# Shaping a minibinder against a bacterial hemoglobin

The surface this binder covers on Pseudoxanthomonas hemoglobin is largely helical, mixes hydrophobic and charged side chains, and takes in nearby loops and the C-terminal tail. The 90-residue minibinder lies against it with its second and third helices. All structures and binding effects here are computed, not measured, and may be mistaken.

Target sequence: MRFSPEDEENFTGPSLRLCSEEEVVKLVADFYARVRQDALLGPVFSSQVKDWAWHEAHLVAFWSALLRGTRRFHGAPVSRHLEMPGLTAEFFERWLQVFEQTTADCGNPALQTMANESARSIGNTFWLRYQSFHSPDRDPQPLACCAL

Starting binder: MEEELREFLSKFSIKEQIEILEEIIYILVMMYIALAKNMIQAAKAIEENGGGKDSPEYQKVKREYVRRMKELMKIERGVIKVLREAEARQ

Modelled complex:
């Protein structure tokens, strides 16, 4: 028996073959729909997001770069979360949970796997950055789900 | 580093300075994400070869990760400080 490379492809980086841009758009839209309705995430994002369409378009560009290797993303204020008081590990863990719920429904197992791996790295990175910003004299602690 | 960064930026408008600083922070965030992915892969390889989280090789990978993260965080804090100064002048 001969295996096709496409049937067993192990995506290790960005690829146009991983998913379409339309799949990224849907993923982002579905994610933010869940975020807006989440009791913990919703109030926080609503206090920070003035134009949901603008914000979603930037997130689409961000995820397209990470998943597909496109280069359309121009920097956005990625430090905005650092200035918010009172964010906790629970906030970032909930963010990951909602993201994983969204990818579970996307109908593309390769996209689900790759996006979830990236999301875990992103969430952990943002939590470490948040701690460093607010308590620079303390060693930051990783999220429990990402502890090495 | 901060003073050298301010001097470099002084030839740009305040708006341009803010845009440059935000791009630098975005690049740093991408570096954090890449470092985290590399560390997870290294740790996974050690575990697949029978090394536990208490093993010397696992602890060495973890220490290197923490060291590099602290280096990036120090740079980012400096860049954020300059960004907030520029924003106050806008």
């Amino acid at each position: 028996m001969r295996f096709s490379p496409e049937d067993e492809e192990n995506f290790t980086g960005p690829s146009l073959r991983l998913c379409s841009e339309e799949e990224v758009v849907k993923l982002v839209a579905d994610f933010y729909a869940r975020v807006r309705q989440d009791a913990l995430l919703g109030p926080v994002f609503s206090s920070q997001v003035k134009d949901w369409a603008w914000h979603e378009a930037h997130l689409v560009a961000f995820w397209s770069a990470l998943l597909r290797g496109t280069r359309r993303f121009h920097g956005a204020p990625v430090s905005r979360h650092l200035e918010m008081p009172g964010l906790t590990a629970e906030f970032f863990e909930r963010w990951l949970q909602v993201f994983e719920q969204t990818t579970a429904d996307c109908g593309n197992p390769a996209l689900q796997t790759m996006a979830n791996e990236s999301a875990r790295s992103i969430g952990n990175t943002f939590w470490l950055r948040y701690q460093s910003f607010h308590s620079p004299d303390r060693d930051p602690q990783p999220l429990a789900c990402c502890a090495l | 580093m901060e003073e050298e960064l301010r001097e470099f930026l002084s030839k740009f408008s305040i708006k341009e300075q803010i845009e440059i600083l935000e791009e630098i922070i975005y690049i740093l965030v991408m570096m954090y994400i890449a470092l985290a992915k590399n560390m997870i892969q290294a740790a996974k390889a050690i575990e697949e070869n029978g090394g536990g989280k208490d093993s010397p090789e696992y602890q060495k990978v973890k220490r290197e990760y923490v060291r590099r993260m602290k280096e990036l965080m120090k740079i980012e804090r400096g860049v954020i400080k300059v960004l907030r100064e520029a924003e106050a002048r806008q």

Each mutant is built on the current lead, the best design so far, and compared with it. Residues belong to the binder unless marked as the target's.

## Along the two binding helices

Would I25M+Y26I+R84S be predicted to bind more weakly than the starting design, or more strongly?

Result: Far more weakly, most likely, so the start remains the lead. Y26 rests against target F62 and F73, R84 bonds with target S79 and E83, and I25 only grazes the surface. The mutant cannot be placed reliably. Losing the ring or the charge could matter, but neither is tested alone.

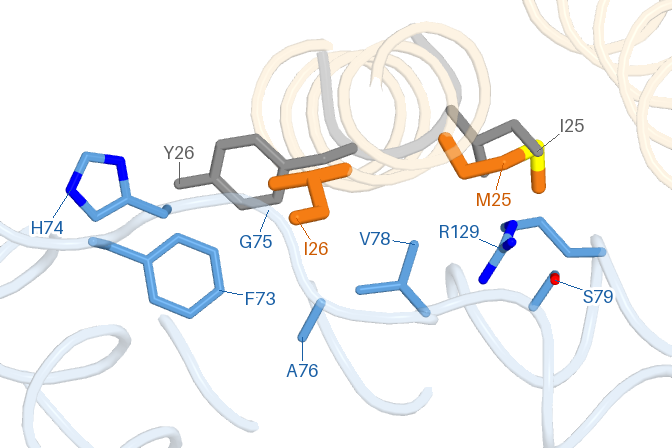
Y26I and I25M laid onto the earlier pose near target F73, V78 and R129, with old side chains gray, new ones orange and target residues blue. Each close-up shows one of several predicted models, with close polar atoms joined by dashes; the text follows the consensus of the predictions, so the two can differ.

What does I40F do to the interaction with the target?

Result: It tightens the predicted interaction, and the mutant becomes the lead. On helix 2, I40 hardly reaches target S121 and L148, whereas F40 lies against target R120, N124, C146 and L148. The larger ring appears to fill space between the target's helix and tail.

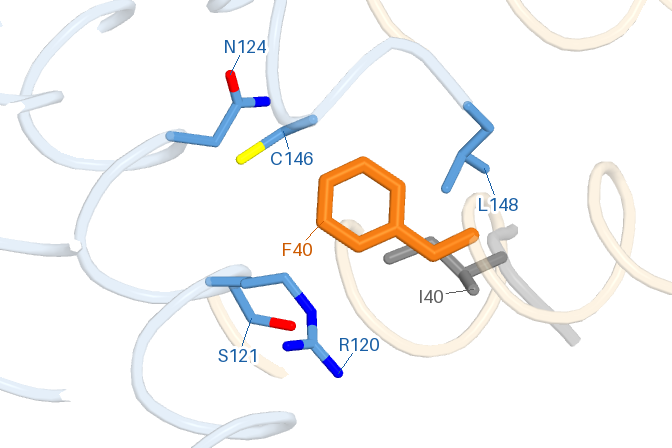
I40F with target R120, S121, N124, C146 and L148.

I'm deciding whether to order E23R+V66E+E76D. Is it expected to bind better or worse than the current lead?

Result: Neither; it is predicted to be about the same and is not kept. R23 gives up a salt bridge to target R72 and hydrogen-bonds to the backbone of target H74. E66 loses valine's packing against target P140 and P142, while D76 keeps the salt bridge to target R129 and also meets target F133. Gains and losses may cancel.

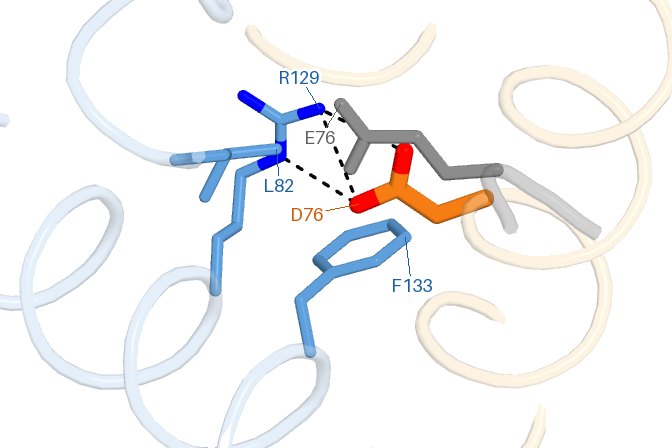
E76D with target L82, R129 and F133.

Would Y32M bind more weakly than the current lead, or more strongly?

Result: Much more strongly, by prediction, and it is carried forward. Both side chains sit on helix 2 against target T125 and R129, and neighboring I33 now reaches target T125 too. The contacts hardly explain so large a gain; perhaps the slim, nonpolar methionine fits better than a rigid ring.

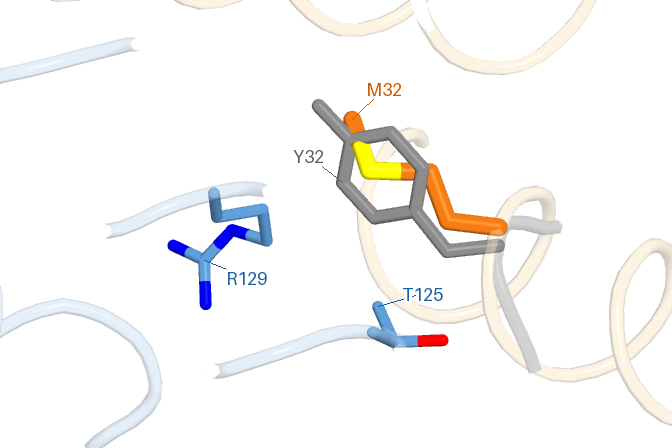
Y32M with target T125 and R129.

## Helix 3 and the adjoining face of helix 2

What does E76D alone do to the interaction?

Result: Nothing notable; the modelled interaction holds and the lead keeps E76. Aspartate is one carbon shorter but still forms the salt bridge from helix 3 to target R129, suggesting some freedom in length.

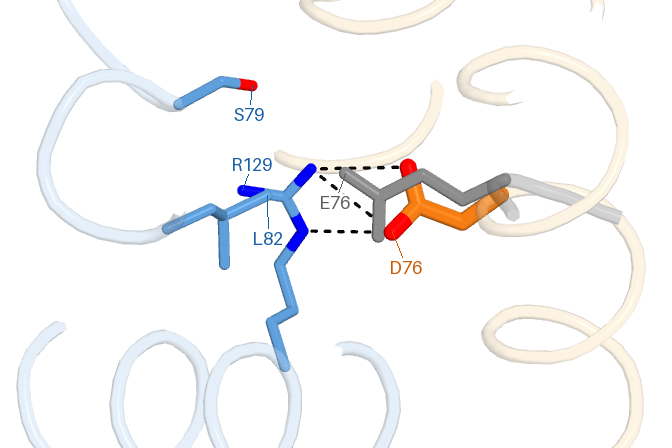
E76D with target S79, L82 and R129.

If I order M73L, should I expect better or worse binding?

Result: Neither; predicted binding is about the same, and the lead stands. Leucine covers target L128, R129 and S132 from helix 3 as methionine does, so either hydrophobic side chain seems to serve.

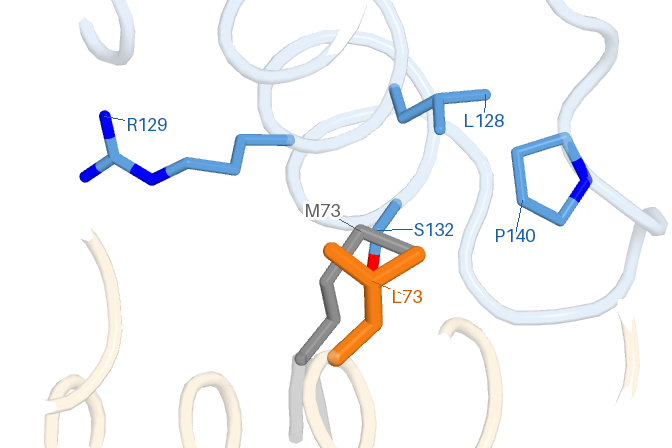
M73L with target L128, R129, S132 and P140.

Would I27T make a weaker binder or a stronger one?

Result: Probably neither; the two are computed to be roughly equal, and I27 stays. Neither side chain at this helix 2 position has a lasting target contact, which may explain the tolerance, although M30 loses touch with target F62.

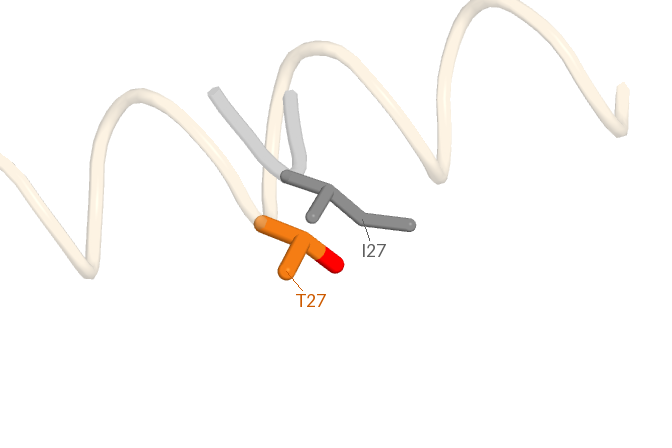
I27T, with no target residue near enough to draw.

What does A36I+Y65R+R77V do to the interaction?

Result: It greatly loosens the predicted interaction and is dropped. In the lead, A36 sits against target S121, Y65 against target L128, P142 and L148, and R77 hydrogen-bonds to target S132. The mutant has no dependable bound model. Crowding at 36, charge on a hydrophobic patch at 65 and a lost bond at 77 are all possible causes.

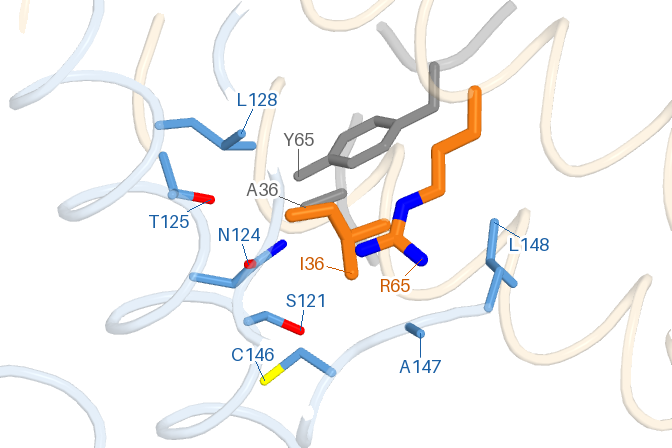
Y65R and A36I with target S121, N124, L128 and L148.

I'm considering E76A. Does it bind better or worse than the current lead?

Result: Worse; predicted binding drops sharply, so E76 stays. No trustworthy pose emerges, but alanine has neither the charge nor the reach to pair with target R129. That salt bridge looks like an anchor.

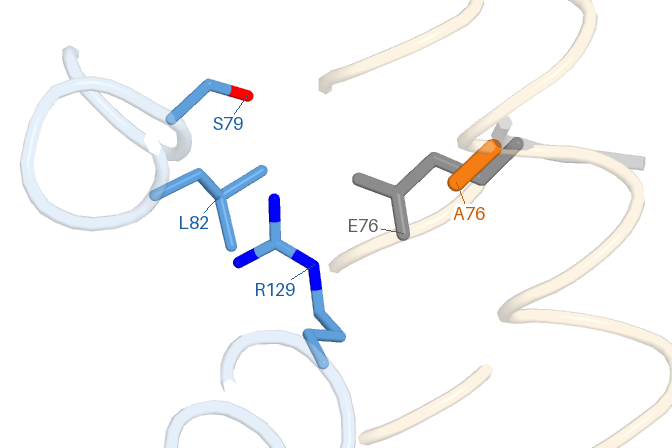
E76A laid onto the earlier pose near target S79, L82 and R129.

Would I80V bind more weakly or more strongly?

Result: Probably neither; the prediction is roughly level, and the lead is unchanged. Valine on helix 3 still meets target F133, so isoleucine's extra carbon seems dispensable.

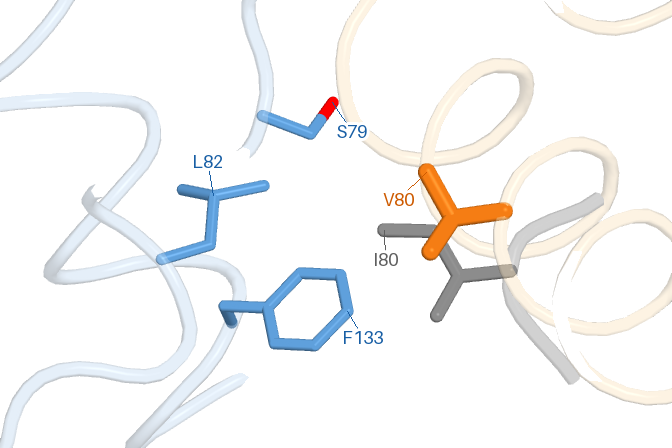
I80V with target S79, L82 and F133.

How does V66L+E76W+R84N affect the interaction?

Result: It loosens the modelled interaction severely and is set aside. V66 only brushes target P140, but E76 and R84 form salt bridges with target R129 and E83. The mutant lacks both charges, and its placement is uncertain. The drop agrees with E76A, though the other swaps may contribute.

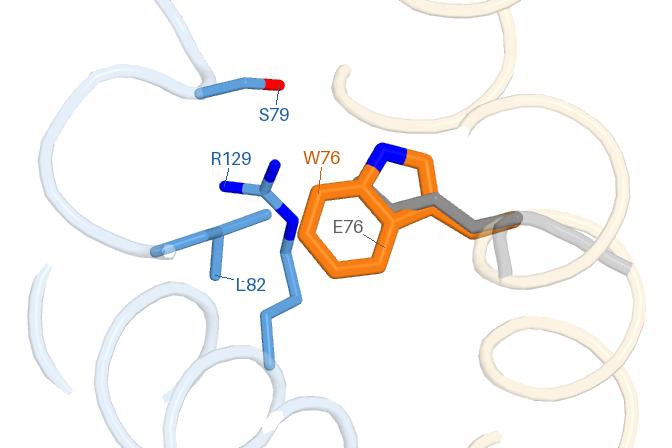
E76W laid onto the earlier pose near target S79, L82 and R129.

Before I order Y26F, is it likely to bind better or worse?

Result: Neither; computed binding is about the same, and Y26 remains. The helix 2 ring meets target A76 as tyrosine and target F73 as phenylalanine, so the hydroxyl appears unnecessary.

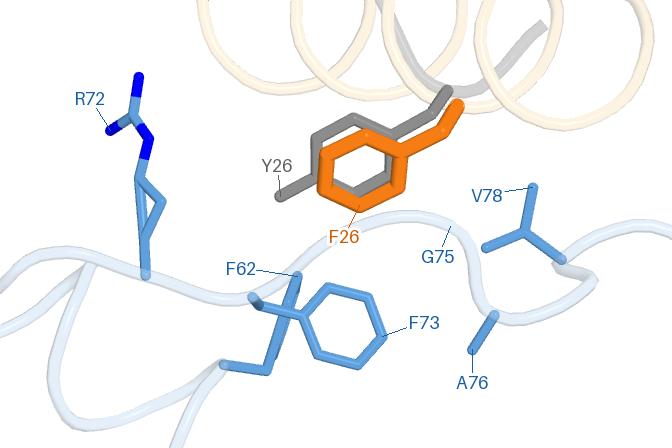
Y26F with target F62, F73, A76 and V78.

Would E76Q bind more weakly than the current lead, or more strongly?

Result: Much more weakly, by prediction, and it is not kept. Glutamine still lies against target R129, but a hydrogen bond replaces the salt bridge. M69 and K70 also lose their packing with target L128 and P140, respectively. Since glutamine matches glutamate's size and the shorter aspartate is tolerated, negative charge seems to be what counts.

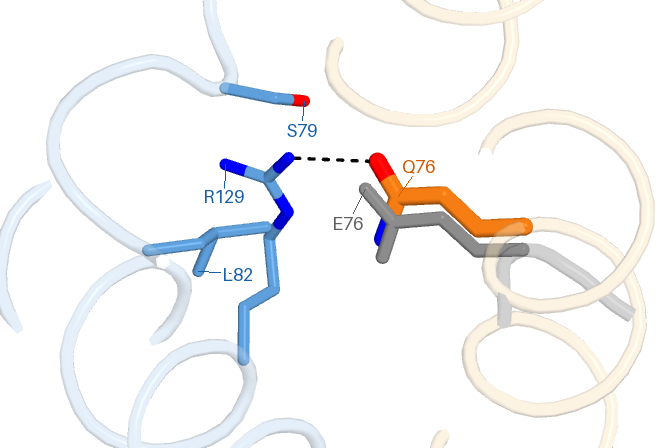
E76Q with target S79, L82 and R129.

## The target's central helix and tail

What does K37F+M39S+M73L do to the interaction?

Result: It tightens the predicted interaction, and all three swaps enter the lead. On helix 2, F37 keeps the backbone hydrogen bond to target S121 and adds packing against target M114, E117 and S118. S39 skims target L148 as methionine does, and L73 keeps the same partners. Elsewhere, K44 gains a salt bridge to target E117, and K62 a hydrogen bond to target L148. The new ring is a plausible contributor, but no mutant isolates it.

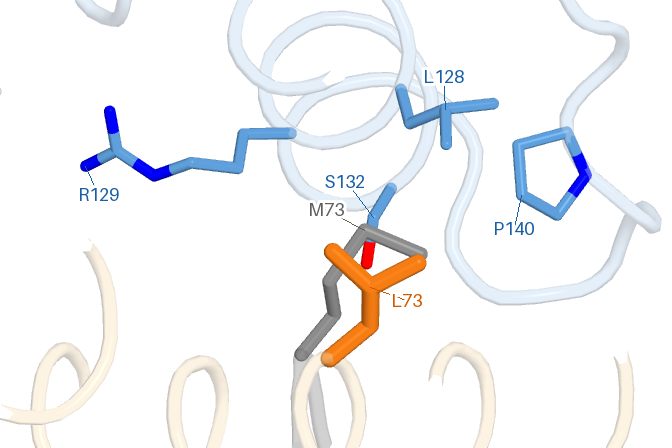
M73L with target L128, R129, S132 and P140.

I'm weighing an order for K62L. Does it bind better or worse?

Result: Neither; expected binding is about the same, and K62 stays. Leucine on helix 3 loses the hydrogen bond to the backbone of target L148 but still leans on that residue, suggesting the bond adds little.

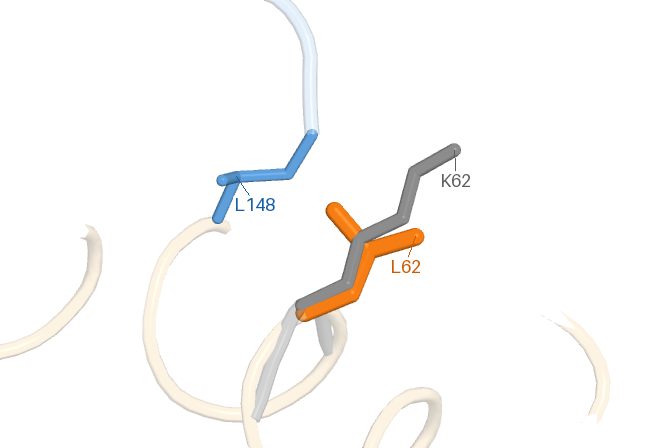
K62L with target L148.

Would I25M+Q41N+K53L bind more weakly or more strongly?

Result: Probably neither; it is modelled as roughly equal, and the lead stands. Position 25 still grazes target V78, S79 and R129. The shorter N41 loses a hydrogen bond to target E117, and loop residue 53 loses a faint contact with target A147. These contacts appear peripheral.

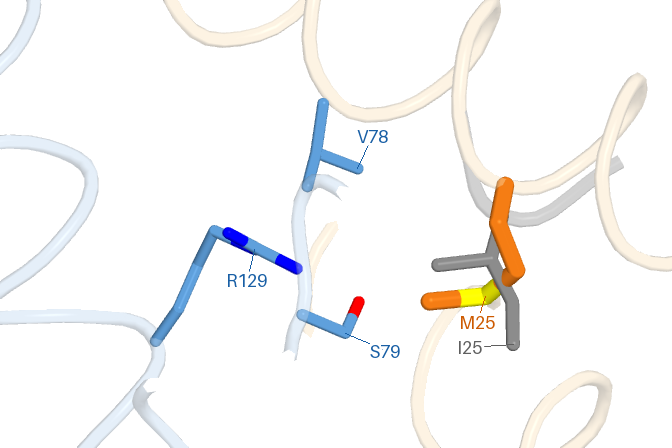
I25M with target V78, S79 and R129.

What does M32R do to the interaction?

Result: It loosens the predicted interaction drastically, so M32 stays. Methionine nestles against target T125 and R129, while the arginine mutant finds no convincing pose. A bulky positive group beside target R129 would plausibly be repelled and costly to bury.

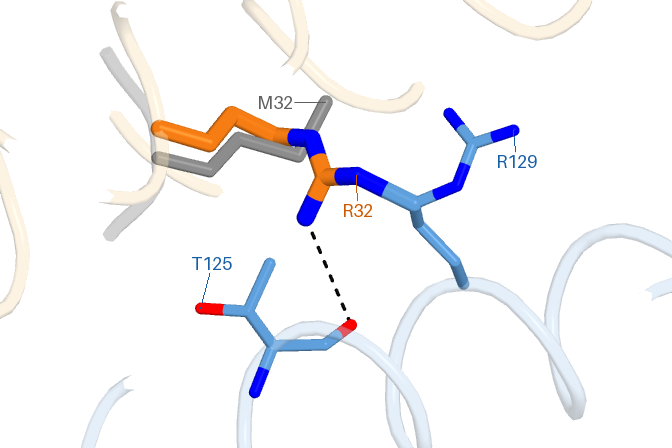
M32R with target T125 and R129.

## The whole interface

The best design overall carries Y32M+K37F+M39S+I40F+M73L and is predicted to bind far better than the start, with a confidently modelled interface.

Final binder: MEEELREFLSKFSIKEQIEILEEIIYILVMMMIALAFNSFQAAKAIEENGGGKDSPEYQKVKREYVRRMKELLKIERGVIKVLREAEARQ

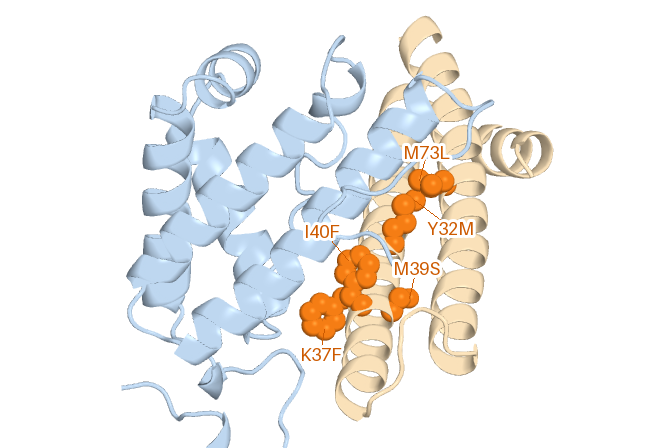
The final complex, with the target pale blue, the binder pale orange and side chains that differ from the start as orange spheres.

What does this target want from a binder?

The predictions favor an acid, glutamate or aspartate, at binder position 76 facing target R129. Against target T125 and R129, position 32 does better with methionine than with tyrosine or arginine. Phenylalanine at 40 reaches both the target's helix and its tail. Phenylalanine at 37 adds packing near target M114, though it is favored only as part of a combined change.

Around these, either tyrosine or phenylalanine serves at 26, methionine or leucine at 73, and isoleucine or valine at 80, while 27 and 62 tolerate the swaps tried. The predictions argue most clearly against neutralizing 76 or placing arginine at 32. They also disfavor I25M+Y26I+R84S and A36I+Y65R+R77V, each of which removes an interface tyrosine and an arginine, without showing which swap is responsible.